The target was a bacterial DUF3303 domain-containing protein.

Target sequence: MAKYIVEVYHSPDKIECLRTIQIFLSSGSHFLTHADWGCLDGEHKAWFIMDVDRKEEALRIVPSFYRKNTKIIKLSRFNLQEVENLLKQHEI

Starting nanobody (VHH) sequence: QVQLQESGGGLVQAGGSLRLSCAASGRTFSIPAVGWFRQAPGKEREFVAAILWSGNNTYDADSVKGRFAISRDNAKNTVYLQMNSLKPEDTAVYYCAAGTTVIDAEDEDEYKYWGQGTQVTVSS

No experiments stand behind the structures or binding outcomes given here; all are predictions.

The first round changed the binder's F to E at position 29, in CDR1, where the backbone had hydrogen-bonded to target R19. When this mutation was introduced, predicted binding was essentially unchanged, and the starting design remained the parent sequence. E29 only grazed R19, and binder D60 lost its salt bridge to target K68, suggesting that neither interaction was essential.

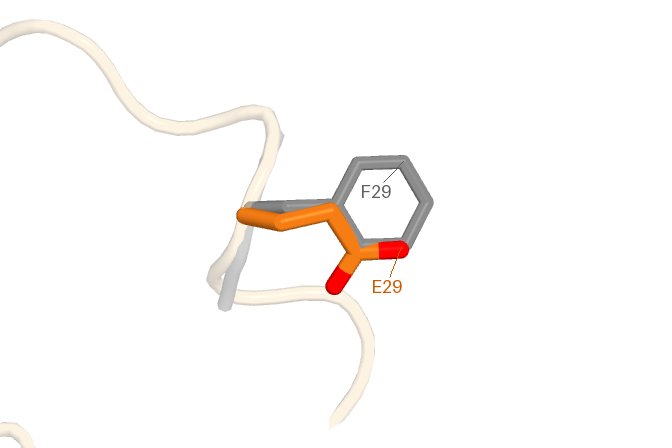
F to E at position 29, with the old side chain gray and the new one orange; target residues, blue in close-ups, are too distant to appear here. These views use one predicted model apiece and draw its polar contacts as dashes; a bond that most other predictions lack is treated as absent in the text.

Round 2 evaluated Y to L at position 59, a CDR2 residue that lay against target S64. This binder was predicted to bind more weakly than the parent sequence. The leucine touched target S64 and F65, but the binder shifted and its T58 lost a hydrogen bond to target K68. The tyrosine may have helped set the binding orientation.

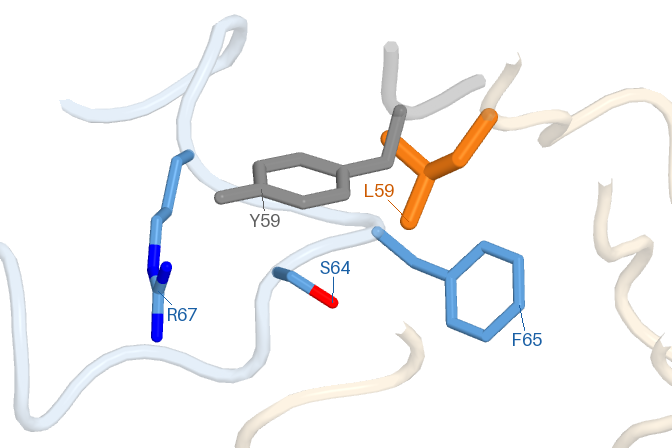
Y to L at position 59, with target S64, F65 and R67.

Round 3 changed A to P at position 105, in CDR3. The alanine had touched target F65 and made a backbone hydrogen bond to target S64. There was reason to expect much weaker binding. No reliable bound arrangement emerged, possibly because proline lacks an amide hydrogen to donate and restricts the shape of the loop.

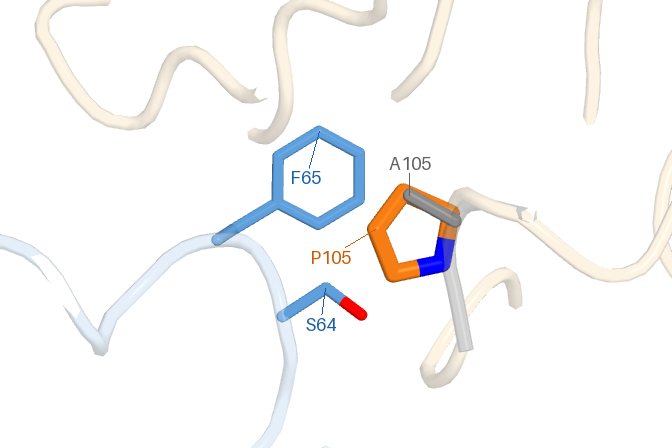
A to P at position 105, overlaid on the parent's pose beside target S64 and F65.

Round 4 combined N to L at position 57 with D to S at position 104. Binder N57 had contacted target F65 and Y66 and hydrogen-bonded to the F65 backbone, while D104 only brushed target S64. Predicted binding by this variant trailed that of the parent sequence. L57 kept both aromatic contacts but could not make the hydrogen bond, and S104 stayed marginal. Binder E106 gained a salt bridge to target R67, while D60 lost its own to target K68. The missing bond at position 57 was a plausible cause, though neither mutation was tested alone.

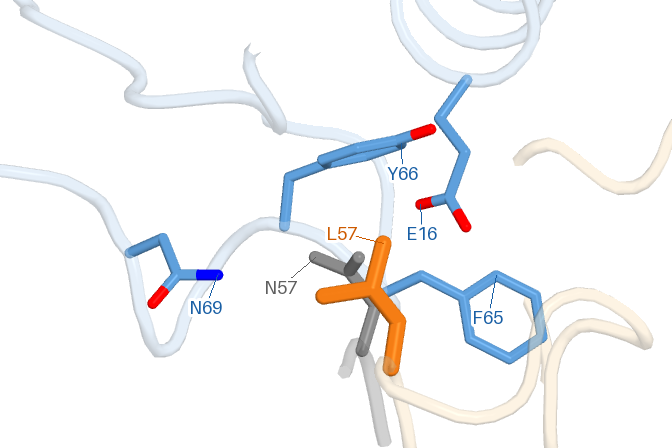
N to L at position 57, with target E16, F65, Y66 and N69.

Round 5 changed W to H at position 53, where the CDR2 tryptophan had rested on target I15 and E16. When this mutation entered the parent sequence, modelled binding weakened. The histidine lay against target R19 instead, and binder F29 lost its backbone bond to that residue. The smaller, more polar ring probably could not cover the same surface.

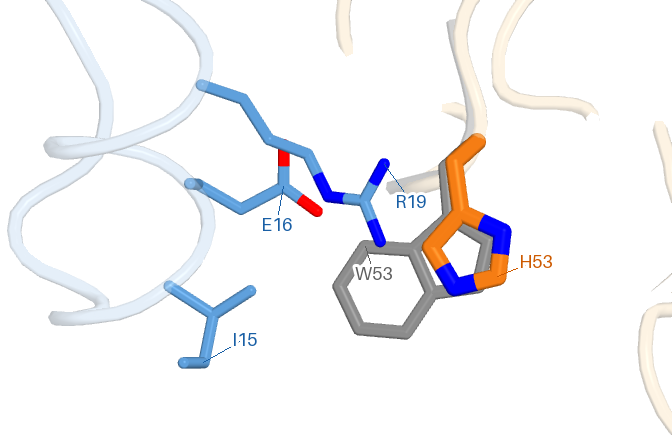
W to H at position 53, with target I15, E16 and R19.

Round 6 evaluated A to G at position 50 and I to R at position 51, both in CDR2. A50 had sat against target F65, which I51 scarcely reached. This binder was predicted to bind more strongly and became the parent sequence. Neither new residue made much contact with F65, although binder Y59 now touched it and N57 drew away from target Y66. These contacts did not readily explain the gain.

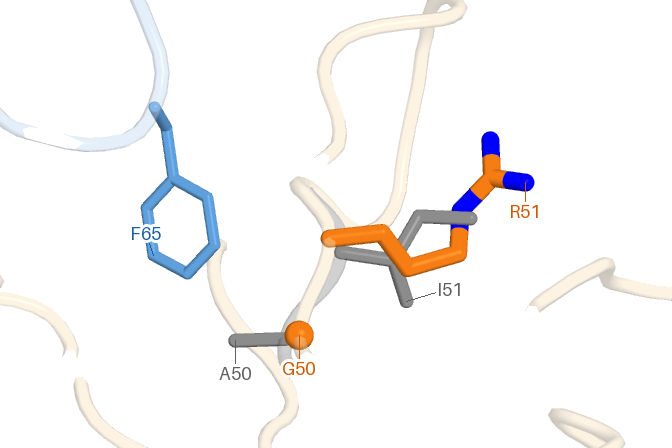
A to G at position 50 and I to R at position 51, with target F65.

Round 7 changed V to F at position 102, a CDR3 residue in contact with target F65. The mutation was expected to make binding far weaker. The phenylalanine still met F65, but binder I103 came away from target I23, and S54 lost its hydrogen bond to target E16. A bulky ring in a space suited to valine may have displaced the surrounding loops.

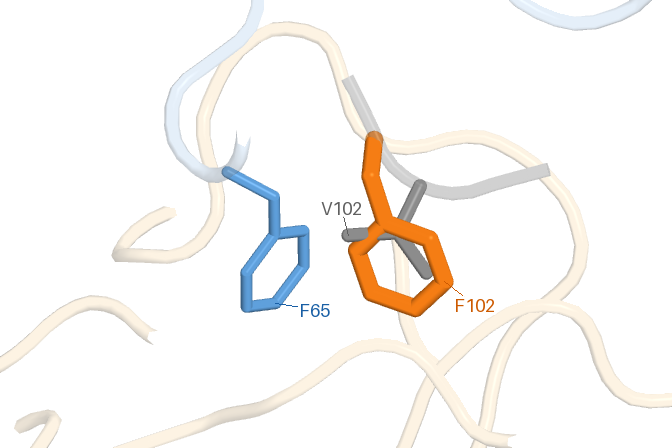
V to F at position 102, with target F65.

Round 8 paired N to R at position 57 with Y to Q at position 59. Both old residues had touched target F65; N57 also hydrogen-bonded to its backbone and to target N69, and Y59 touched target S64. Computed binding fell far behind that of the parent sequence. R57 bonded to target N69 and the Y9 backbone, and Q59 to S64. However, the bond to the F65 backbone disappeared, as did the links from binder T58 and D60 to target K68. The new polar contacts apparently did not repay these losses.

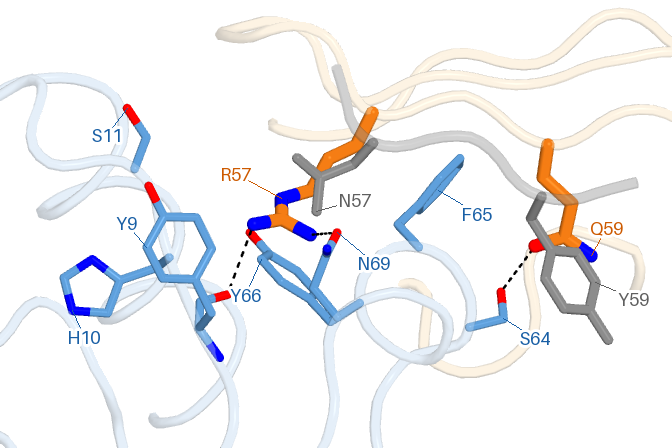
N to R at position 57 and Y to Q at position 59, with target Y9, S64, F65, Y66 and N69.

Round 9 changed D to Y at position 104, where the CDR3 aspartate had only skimmed target S64. With this mutation introduced, predicted binding improved, and the variant became the parent sequence. The tyrosine lay against target I61 and P63 and hydrogen-bonded to the I61 backbone. Binder Y59 also reached target R67, and I103 reached target S26. Covering unused nonpolar surface while adding a polar anchor probably outweighed the hydrogen bonds lost elsewhere.

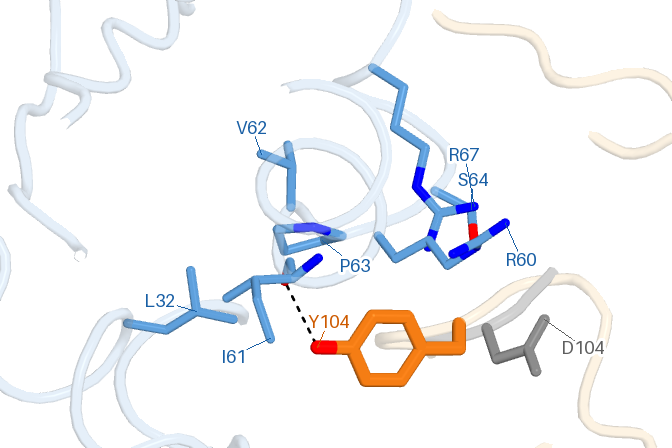
D to Y at position 104, with target R60, I61, P63, S64 and R67.

Round 10 evaluated G to A at position 50, S to R at position 54 and T to I at position 101. G50 and S54 had made only glancing contact with target F65 and E16, respectively, and T101 had rested on target I23. This binder was predicted to bind more strongly and was adopted as the parent sequence. The restored A50 met F65 again, R54 formed a salt bridge with target D13 while lying along I15 and E16, and I101 contacted target Q22 and S26. Charge pairing and better nonpolar coverage could both have helped, but their shares could not be separated.

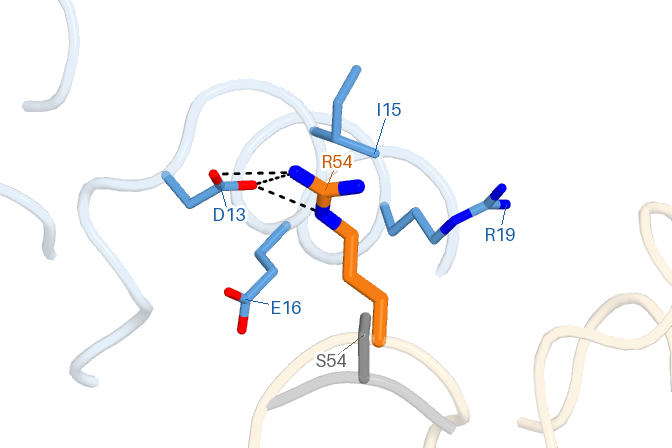
S to R at position 54, with target D13, I15, E16 and R19.

Round 11 changed R to N at position 54, Y to F at position 59 and I to H at position 101. R54 had paired with target D13, Y59 had hydrogen-bonded to target R60 and R67, and I101 had touched target Q22 and S26. There was reason to expect a large loss of binding. The variant could not be placed on the target with confidence. Removing a charge, a hydroxyl and an aliphatic side chain together may have undone several anchors.

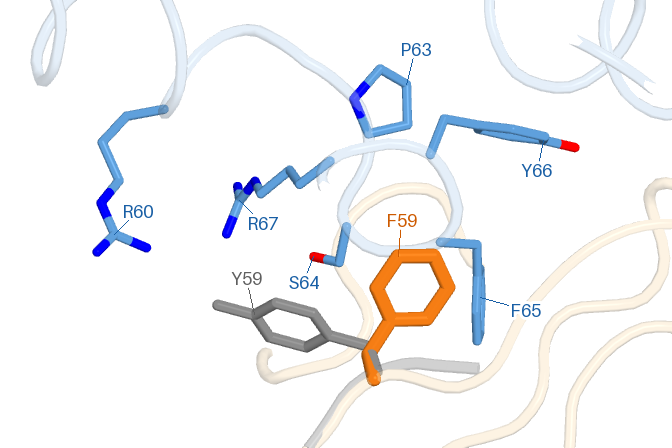
Y to F at position 59, overlaid on the parent's pose near target R60, S64, F65 and R67.

Round 12 combined P to W at position 32 with R to N at position 54. The CDR1 proline had touched target R19, and the arginine had engaged target D13, I15 and E16. Modelled binding by the variant trailed that of the parent sequence. W32 reached target I23 as well as R19, but binder L52 lost I23, and N54 barely reached E16. Losing the salt bridge was a likely cost, although crowding by tryptophan could also have contributed.

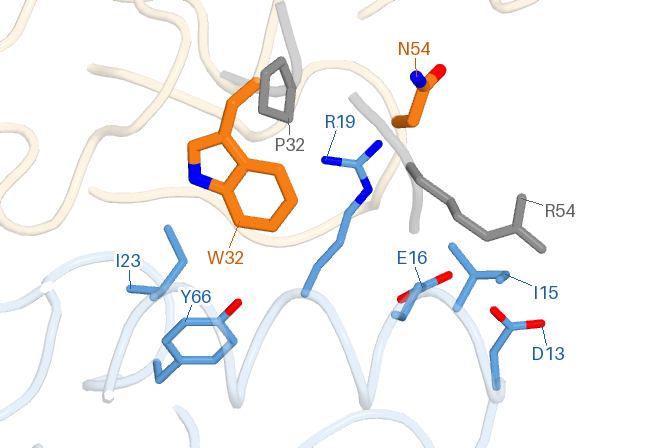
P to W at position 32 and R to N at position 54, with target D13, E16, R19 and I23.

Round 13 changed I to L at position 103 and Y to F at position 104. I103 had touched target I23, S26, S27 and P63, with a backbone bond to S64, while Y104 had engaged target I61 and P63. When both mutations were introduced, predicted binding weakened sharply. L103 kept the backbone bond but lost S26 and P63, and F104 made only faint contacts. The tyrosine hydroxyl may have held the ring in place, though leucine's different branching could have shared the blame.

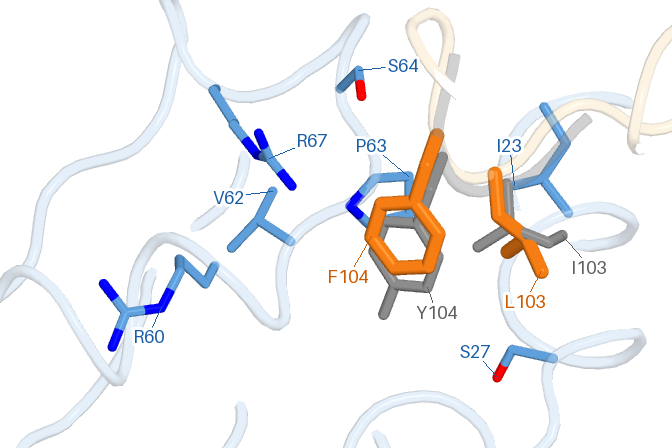
I to L at position 103 and Y to F at position 104, with target I23, S27, P63 and S64.

Round 14 evaluated L to F at position 52, a CDR2 residue touching target I23 and F65. This binder was predicted to bind about as strongly as the parent sequence, which was retained. The ring kept both contacts and added target Y66, while binder N57 lost Y66 and I103 lost target S26. Gains and losses seemed to cancel.

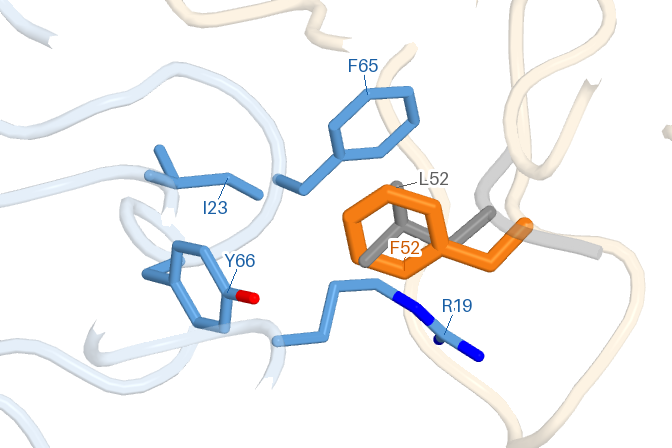
L to F at position 52, with target R19, I23, F65 and Y66.

Round 15 changed A to L at position 50, where the alanine had abutted target F65. Binding was expected to be much weaker as a result. The leucine still touched F65, but binder A33 no longer did, and L52 came off target I23. Since both glycine and alanine had been accommodated here, leucine was probably too large.

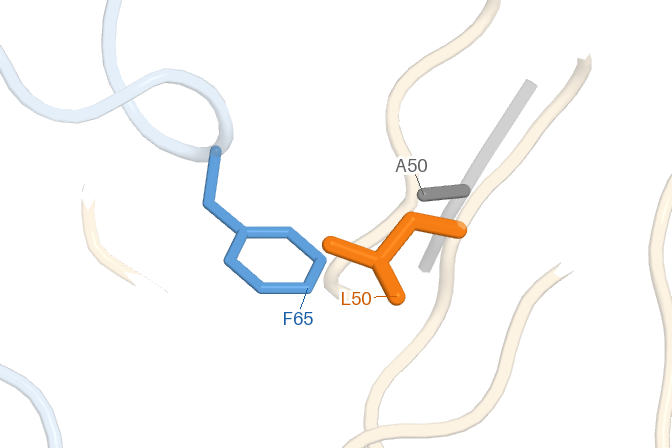
A to L at position 50, with target F65.

Round 16 changed I to V at position 103, whose side chain had spanned target I23, S26, S27 and P63. Computed binding resembled that of the parent sequence, which stayed in place. Valine gave up only S26 and kept the backbone bond to target S64, suggesting that a shorter side chain with the same beta-branching was sufficient.

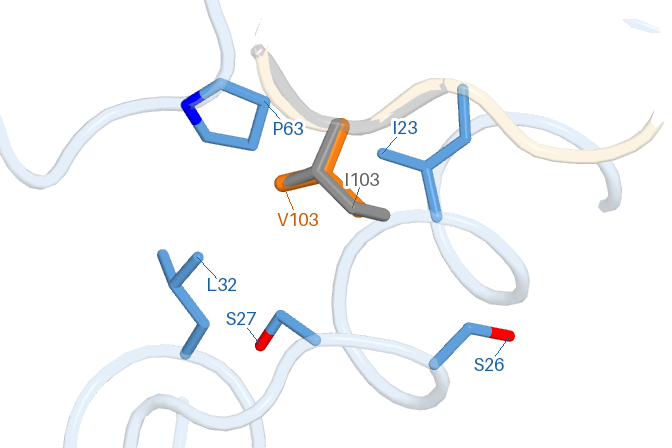
I to V at position 103, with target I23, S26, S27, L32 and P63.

Round 17 changed R to I at position 51, I to T at position 101 and A to G at position 105. R51 had hardly contacted target F65, I101 had met target Q22 and S26, and A105 had touched F65 and bonded through its backbone to target S64. When these mutations were introduced, predicted binding dropped steeply. No dependable complex was obtained. Glycine may have loosened CDR3 and removed a methyl group from beside F65, but either reversion could also have mattered.

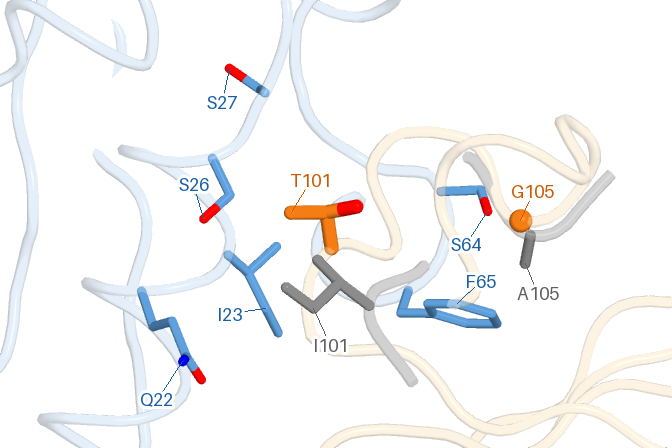
I to T at position 101 and A to G at position 105, with target Q22, S26, S64 and F65.

Round 18 evaluated F to S at position 29, R to S at position 54 and Y to D at position 104. F29 had no stable contact by then, whereas R54 had paired with target D13 and Y104 had covered target I61 and P63. This binder was predicted to bind far more weakly than the parent sequence. S29 remained uninvolved, S54 touched only target E16, and D104 merely grazed target S64. Losing the salt bridge and the tyrosine contacts together was the likeliest explanation.

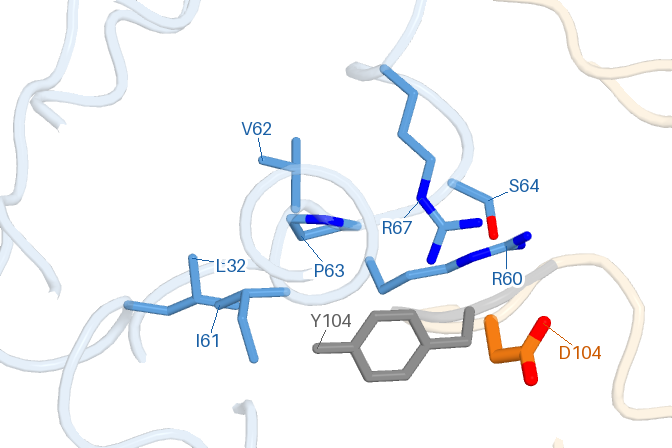
Y to D at position 104, with target R60, I61, P63, S64 and R67.

Round 19 changed L to V at position 52, where the leucine had bridged target I23 and F65. Predicted binding by the variant lagged far behind that of the parent sequence. Its placement on the target was uncertain. As phenylalanine had been tolerated, valine was probably too short to span the gap, or branched too near the backbone.

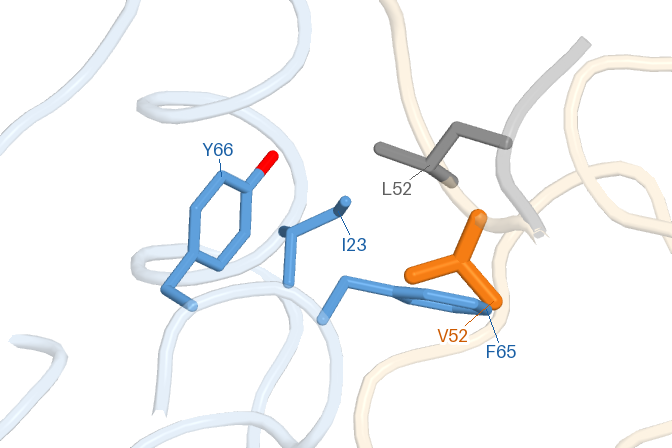
L to V at position 52, overlaid on the parent's pose with target I23, F65 and Y66.

The best design was the one from round 10, which had a confidently modelled interface and was predicted to bind far better than the starting nanobody. It carried I to R at position 51, S to R at position 54, T to I at position 101 and D to Y at position 104.

Final sequence: QVQLQESGGGLVQAGGSLRLSCAASGRTFSIPAVGWFRQAPGKEREFVAARLWRGNNTYDADSVKGRFAISRDNAKNTVYLQMNSLKPEDTAVYYCAAGTIVIYAEDEDEYKYWGQGTQVTVSS

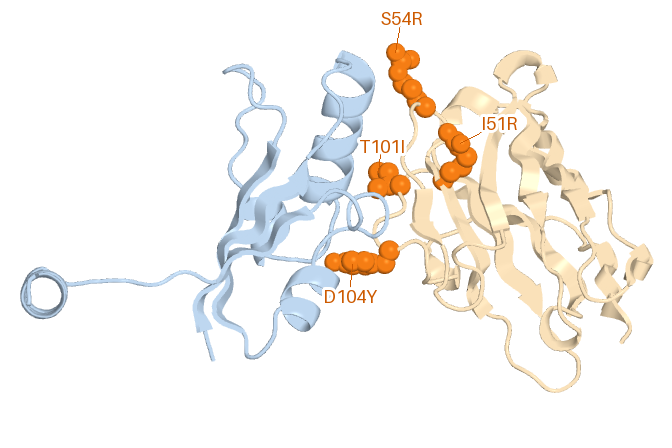
The final complex, with the target pale blue, the binder pale orange and the side chains that differ from the start as orange spheres.

Overall, the predictions favored a close fit around target F65, with a small residue at binder position 50, leucine or phenylalanine at 52, valine at 102 and alanine at 105. Beside this cluster, they favored isoleucine or valine at 103, with the backbones of 103 and 105 bonded to target S64, and tyrosine at 104 against target I61 and P63. That tyrosine was the only gain traced to a single mutation. The preferred polar contacts ran from binder N57 to the target F65 backbone, from Y59 to target R60 and R67, and from R54 to target D13, although support for N57 and R54, as for R51 and I101, came only from combined mutations. Tryptophan was preferred over histidine at 53.

The predictions argued against extra bulk at 50 or 102, valine at 52, leucine at 59 and proline at 105, and against combinations that removed the positive charge at 54 or the tyrosine hydroxyl at 59 or 104.